Interviewer: What is the target?

Designer: A mitochondrial 5-demethoxyubiquinone hydroxylase from Basidiomycota. The site is a largely hydrophobic, helical surface in its C-terminal half.

Interviewer: Here is the target: MIARAKARLLLGARLPVFGRQARTQGKGVTSLASSAYSADDTAPSVEINSASTTAASTPKLGTASTPYLSAHDRLLLSQMLRVDHAGEVAANTIYEAQADVFRRLGDFQTEQLMLEMWVTEKKHLRVVTDILRQHRVTPSKLLPVWSAAGSLLGGVTALLGKEAAMACTEAVETVIGEHYDDQLDHLSSLVDQNDAGSRDTGFPHEGVDPSLPLLSSVIKEFRDDELEHLDTAVEHDAQQAPAHALLSAVVGWGCRAAIQVAGRY

And the starting minibinder: RKKKKDDDDDDDDDDDEEEEDKEVLEEIEEMLERLKSLKKRVKKMAHSFSPAQLEIMMLFVDIMLAFLEFMKRIIKEELEENEE

Modelled complex:
């Protein structure tokens, strides 16, 4: 309990700095990203990343935050990050639609609750967008689908009432929380393999990717924020929603299917 | 032997990706079957709904079925593309 709180505080402080630092360097990153994308970039820019990139494999990514990962593991990481980005896009459209419906219905108290939860998801979307850029991950080609699905889900559940909107939040955050937990397990394995490879033979992995522990801390903070939204939904009568079992099943299965597709497309 | 021994198989990347896609397809098909079964019980499960709420819920279930069918189609097209 106390140890978890201390670790969370340290990671939380780094998360805001990490996200803002990435955005502040957006213009520099844009120049670096263009330069790092081609092999001619390796001589002047970010020598540690470029040198590691050049030594490990045929990477075009001087700004790729994982020069020591194998191509397979980098693909897995790319899929994880693509899912996270698509999920945050959908979360933004869910809360936006719910807030709009409650505003139009004159339920300003519930609208305010949606707006407050939406603030967190706006931050998540900004941070994960910067992470995609840093790792050179292409966003899902189905972003219009994820946006439309989020708006429909948010709108329909809000039209069914406050408790149904909260049940939607409960179901989504349950699935996303589980998904982030699974990602944290995978990231832990990548960190362990990255360290073991560096010590093992002295060839394939001559260094460690410090971006992996940093990414792990960001994902942990996102998961904790989603669990807070889950608690908020339950506190606001999500489990009193009419047909709660039906809503939970429908929303949960939709989210799980989307997660399976979003990493690949 | 740095990777675990693939006893009788050395081209892991294509097989792993195709197997993962087949597993995802099976999961989506199971979700479709469960949702179709659930649709038959909507009135029972939503007995407290007004007629308007029930219509909205039935529409929502149909939209989710269509969404899952679309996801299924995407995975199937990827599998067919890999076989070409």
């Amino acid at each position: 309990m106390i140890a978890r709180a201390k670790a969370r505080l340290l990671l939380g402080a780094r998360l805001p700095v990490f996200g803002r630092q990435a955005r502040t360097q957006g213009k520099g990153v844009t120049s670096l990203a263009s330069s790092a994308y081609s092999a001619d970039d390796t001589a002047p820019s970010v020598e540690i990343n470029s040198a590691s990139t050049t030594a490990a494999s045929t990477p075009k990514l001087g700004t790729a935050s994982t020069p020591y990962l194998s191509a397979h593991d980098r693909l897995l990481l790319s899929q994880m990050l693509r899912v996270d980005h698509a999920g945050e896009v959908a979360a933004n459209t869910i809360y936006e639609a719910q807030a709009d419906v409650f505003r139009r219905l004159g339920d300003f108290q519930t609208e305010q609750l949606m707006l407050e939860m939406w603030v967190t998801e706006k931050k998540h979307l900004r941070v994960v967008t910067d992470i995609l850029r840093q790792h050179r991950v292409t966003p899902s080609k189905l972003l219009p689908v994820w946006s439309a699905a989020g708006s429909l889900l948010g709108g329909v559940t809000a039209l069914l009432g406050k408790e149904a909107a909260m049940a939607c939040t409960e179901a989504v955050e349950t699935v996303i929380g589980e998904h982030y937990d699974d990602q944290l397990d995978h990231l832990s394995s990548l960190v362990d393999q990255n360290d073991a490879g560096s010590r093992d033979t002295g060839f394939p992995h001559e260094g460690v990717d410090p971006s992996l522990p940093l990414l792990s801390s960001v994902i942990k903070e996102f998961r904790d924020d989603e669990l807070e939204h889950l608690d908020t939904a339950v506190e606001h009568d999500a489990q009193q929603a009419p047909a709660h079992a039906l809503l939970s099943a429908v929303v949960g299965w939709g989210c799980r299917a989307a997660i399976q597709v979003a990493g690949r497309y | 032997r740095k990777k675990k021994k693939d006893d009788d198989d050395d081209d892991d990347d294509d097989d792993d990706e195709e197997e993962e896609d087949k597993e995802v397809l099976e999961e989506i098909e199971e979700m479709l079957e469960r949702l179709k079964s659930l649709k038959k019980r909507v009135k029972k499960m939503a007995h407290s709904f007004s007629p308007a709420q029930l219509e909205i819920m039935m529409l929502f279930v149909d939209i989710m079925l269509a969404f899952l069918e679309f996801m299924k189609r995407i995975i199937k097209e990827e599998l067919e593309e890999n076989e070409e």

How do they meet?

Designer: The binder's second helix runs along target Leu246, Trp253 and Arg264, while its third covers a nonpolar stretch from target Leu160 to Tyr265. All structures and outcomes here are computed, with no experimental confirmation.

Interviewer: Does p.Leu35Arg/p.Phe60Tyr/p.Val61Ile in the binder raise, lower or preserve binding?

Designer: It sharply lowers predicted binding, leaving no reliable pose. Binder Leu35 normally rests on target Trp253, and Phe60 among target Leu153, Val156, Val250 and Val251. A charge and a hydroxyl may suit those greasy surroundings poorly, though no substitution is isolated.

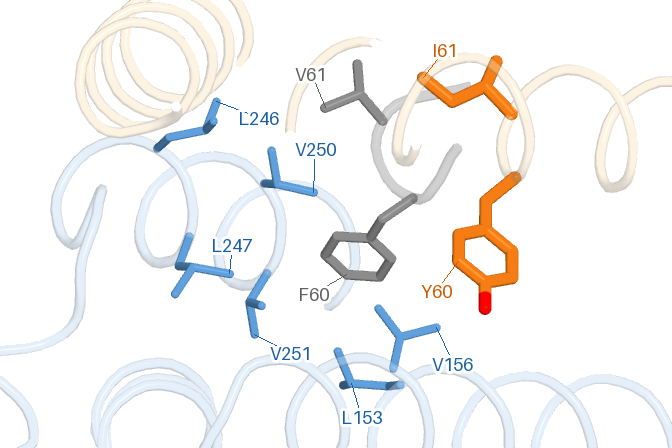
Binder p.Phe60Tyr/p.Val61Ile overlaid on the earlier pose near target Leu153, Leu246 and Val250, with old side chains gray, new ones orange and target residues blue. Each close-up shows one of several predicted models, with close polar atoms joined by dashes; the discussion ignores those that don't recur across predictions.

Interviewer: Does p.Arg34Leu/p.Phe67Trp/p.Met71Trp damage binding?

Designer: It does; predicted binding suffers badly, and placement becomes uncertain. Binder Arg34 originally meets target Trp253, while Phe67 and Met71 share target Trp146. Two tryptophans a helical turn apart could overcrowd that patch.

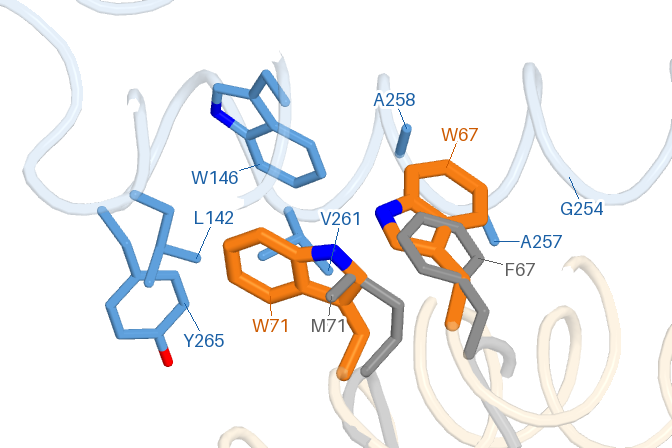
Binder p.Phe67Trp/p.Met71Trp overlaid on the earlier pose near target Trp146 and Val261.

Interviewer: Consider p.Arg34Phe/p.Leu35Lys/p.Phe60Met. What happens to binding?

Designer: The prediction falls steeply, with no dependable arrangement. Both of these second-helix positions normally touch target Trp253, and binder position 60 gives up its ring. Either disturbance might matter.

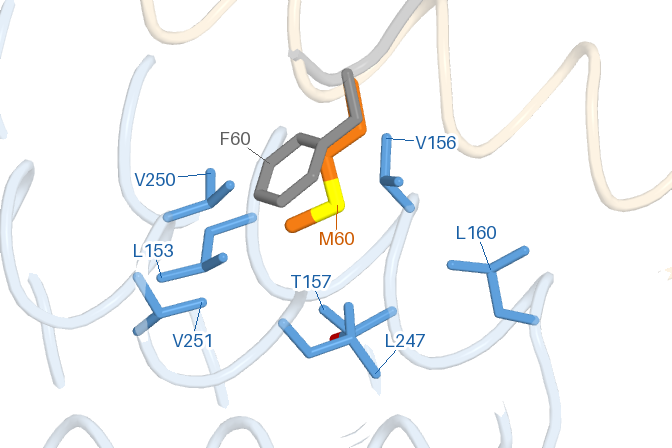
Binder p.Phe60Met overlaid on the earlier pose near target Leu153, Val156 and Val250.

Interviewer: Would p.Ser48Asp/p.Phe67Glu/p.Glu78Ile bind weaker or stronger than the baseline?

Designer: Much weaker, the model predicts, and it cannot settle on a pose. In the baseline, binder Ser48 grazes target Pro242 and Glu78 meets target Tyr265. Replacing binder Phe67 beside target Trp146 and Gly254 would bury a carboxylate, a plausible cost.

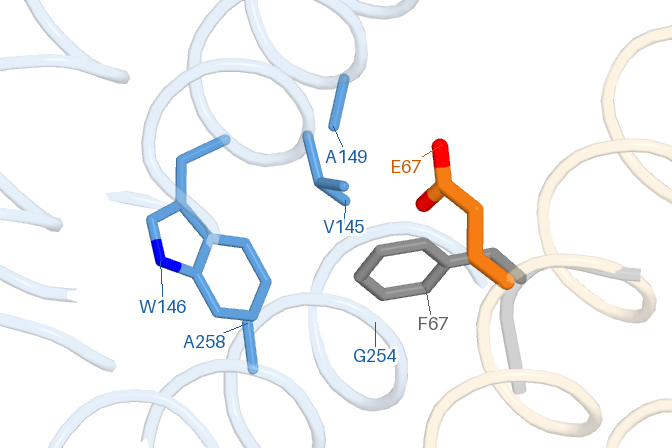
Binder p.Phe67Glu overlaid on the earlier pose near target Trp146 and Gly254.

Interviewer: Imagine a version differing only by p.Phe49Leu. How does its affinity compare?

Designer: Predicted affinity is higher, so this becomes the baseline. In the loop between the binder's contacting helices, phenylalanine touches target Pro242 and Ala243; leucine keeps only Pro242. It may fit the turn more comfortably, but the contacts don't explain the gain.

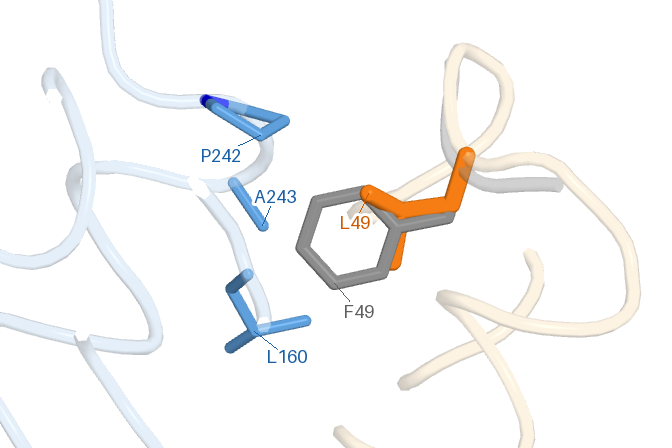
Binder p.Phe49Leu near target Pro242 and Ala243.

Interviewer: Does p.Arg1Leu/p.Leu35Tyr/p.Ile56Tyr/p.Phe67Val raise, lower or preserve binding?

Designer: It lowers predicted binding greatly, and no convincing complex forms. Binder Arg1 has no lasting contact to lose. The tyrosines add bulk against target Trp253 and Leu160, while valine may leave a hollow beside target Trp146.

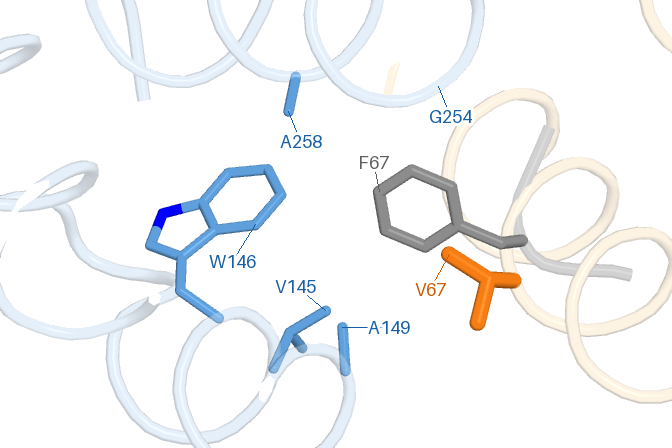
Binder p.Phe67Val overlaid on the earlier pose near target Trp146 and Ala149.

Interviewer: Does p.Arg34Lys/p.Ile63Glu/p.Glu69Gln/p.Glu78Asp damage binding?

Designer: It doesn't; predicted binding improves, and all four carry forward. Binder Lys34 keeps the contact with target Trp253. Glu63 leans on target Leu152, which isoleucine only brushes, perhaps through its methylene groups. Binder position 69 stays clear, and the shorter Asp78 loses steady contact with target Tyr265. Credit belongs to the group.

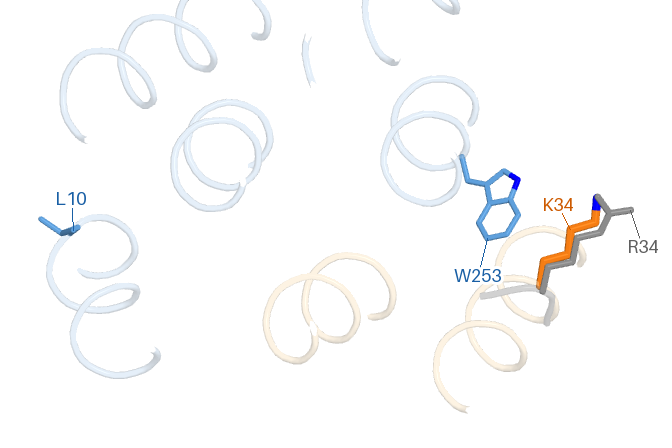
Binder p.Arg34Lys near target Trp253.

Interviewer: Consider p.Met31Ile/p.Leu38Ala/p.Val42Leu. Which way does binding move?

Designer: Up, in the prediction, making this the baseline. Binder Ile31 keeps target Trp253 and Ala257 but drops Arg256. Ala38 still meets target Leu246, while Leu42 only skims it. Binder Leu35 gains target Val250 and Glu27 gains target Gln260, although binder Met45 and Met57 leave target Leu246. The second helix may be seating differently.

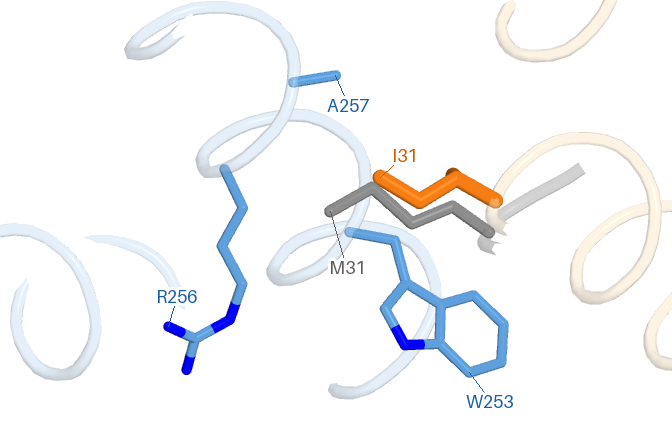
Binder p.Met31Ile near target Trp253, Arg256 and Ala257.

Interviewer: Would p.Gln53Arg bind weaker or stronger?

Designer: Weaker, as modelled, so glutamine stays. Both side chains reach target Leu160 and Pro242 from the start of the third helix, but binder Ile56 loses target Leu159. The longer, charged arginine may disturb nearby packing.

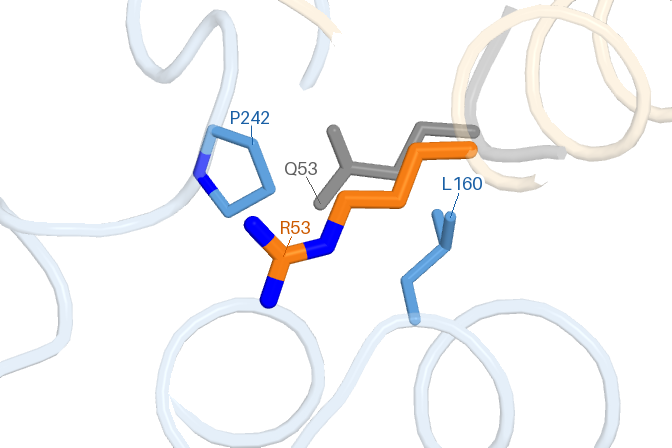
Binder p.Gln53Arg near target Leu160 and Pro242.

Interviewer: Imagine changing only p.Asp13Gln. How does affinity compare?

Designer: Predicted affinity is roughly unchanged, and the baseline stands. Neither side chain holds onto the target from this early part of the second helix, so its charge probably matters little.

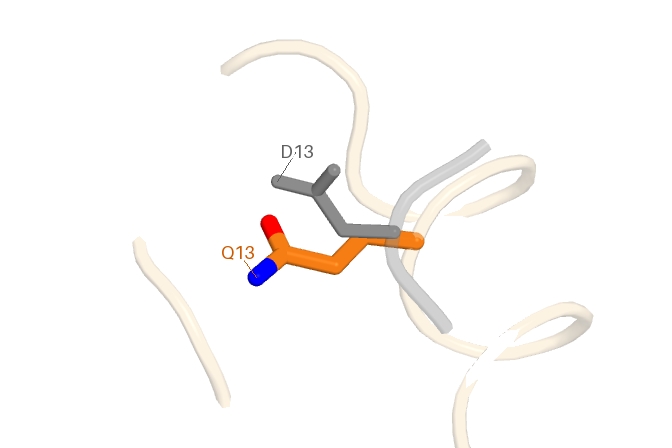
Binder p.Asp13Gln, with no target residue close enough to draw.

Interviewer: Does p.Ile31Trp/p.Gln53Phe/p.Phe70Gln/p.Arg73Trp raise, lower or preserve binding?

Designer: Predicted binding drops heavily, without a trustworthy pose. Baseline Phe70 only grazes target Val145, and binder Arg73 has no steady partner. The likelier trouble is large rings at binder positions 31 and 53, which already sit against target Trp253 and Leu160, respectively.

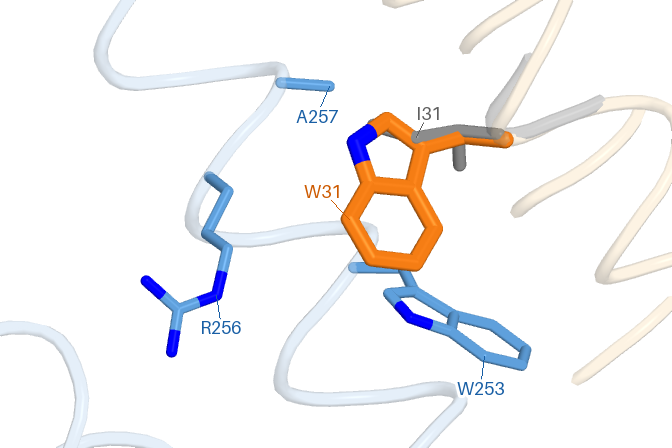
Binder p.Ile31Trp overlaid on the earlier pose near target Trp253 and Ala257.

Interviewer: Does p.Asp13Gln/p.Glu20Gln/p.Glu26Ala/p.Ile74Tyr damage binding?

Designer: It doesn't; predicted binding is stable, and the baseline remains. Binder Gln20 trades a salt bridge to target Arg264 for a hydrogen bond, and Tyr74 keeps isoleucine's partners, target Leu142 and Tyr265. Binder positions 13 and 26 stay out of contact. Retaining the same partners may explain the tolerance.

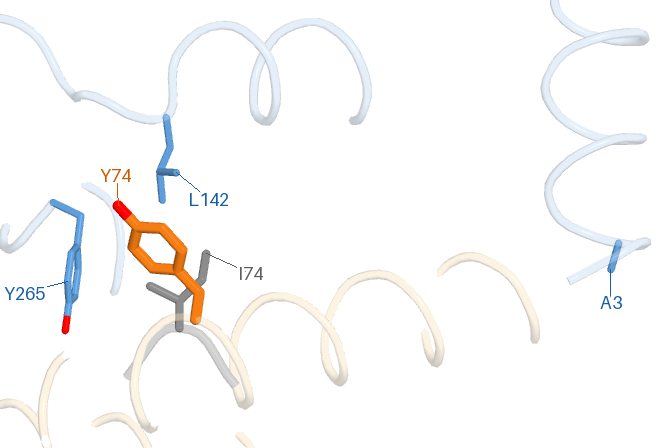
Binder p.Ile74Tyr near target Leu142 and Tyr265.

Interviewer: Consider p.Ala38Gly/p.Leu49Val/p.Ile56Thr/p.Leu59Phe. What happens to binding?

Designer: It falls far in the prediction. Binder Gly38 and Val49 scarcely reach target Leu246 and Pro242, respectively, and Thr56 keeps target Leu160 but loses Leu159. Binder Phe59 newly engages target Leu152 and Val156, apparently too little compensation. Glycine may also loosen the helix.

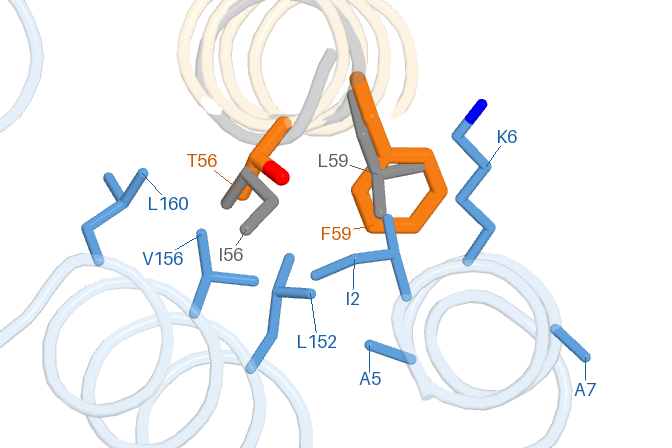
Binder p.Ile56Thr/p.Leu59Phe near target Leu152, Val156 and Leu160.

Interviewer: Would p.Asp21Gly/p.Leu35Ile/p.Ala38Leu/p.Phe70Val bind weaker or stronger?

Designer: Far weaker, according to the model. Binder Gly21 forfeits a salt bridge to target Arg264, Ile35 hardly reaches target Val250 and Trp253, and Val70 leaves target Val145. Binder Leu38 adds target Ala249, but Phe67 loses target Trp146. The losses seem to outweigh the added packing.

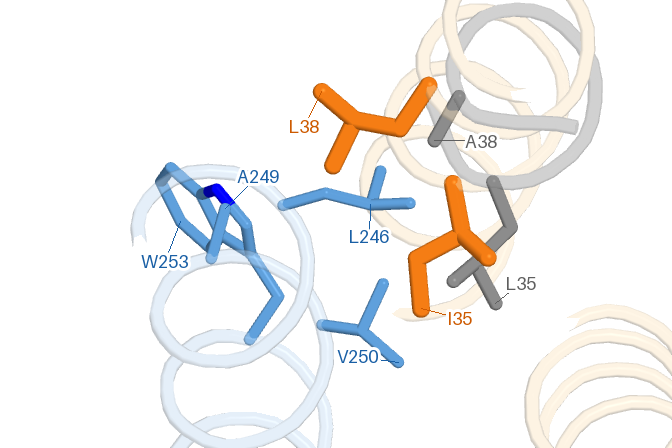
Binder p.Leu35Ile/p.Ala38Leu near target Leu246, Val250 and Trp253.

Interviewer: Which design comes out best?

Designer: The one combining the substitutions from steps five, seven and eight. It is predicted to bind far better than the start, with a confidently modelled interface in which binder Asp78 does hydrogen-bond to target Tyr265.

Its sequence is: RKKKKDDDDDDDDDDDEEEEDKEVLEEIEEILEKLKSAKKRLKKMAHSLSPAQLEIMMLFVDEMLAFLQFMKRIIKEDLEENEE

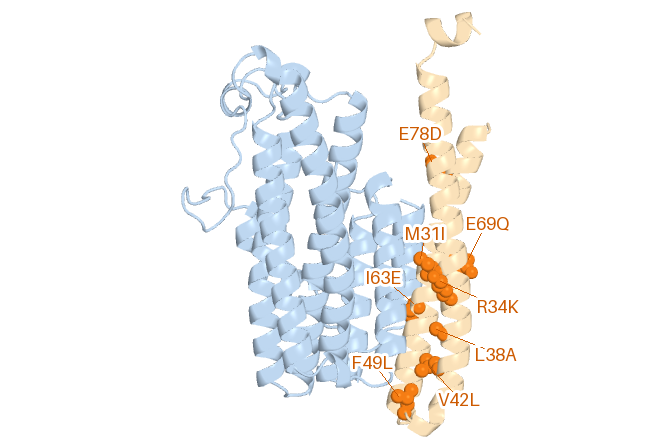
The final complex, with the target pale blue, the binder pale orange and side chains differing from the start as orange spheres.

Interviewer: What does this target want from a binder?

Designer: The predictions favor closely fitted hydrophobic side chains. Binder Phe60 covers target Leu153, Val156 and Val250; Phe67 and Met71 cover target Trp146; Ile31 and Leu35 meet target Trp253; and Ile56 meets target Leu159 and Leu160. Acidic binder residues at 20 and 21 pair with target Arg264, though glutamine at 20 appears tolerated.

Single substitutions favor leucine over phenylalanine at binder position 49 and glutamine over arginine at 53. Less certainly, since these changes come in groups, the predictions discourage charges at 35 or 67, replacing Phe60, larger rings in occupied patches and glycine at helical contacts.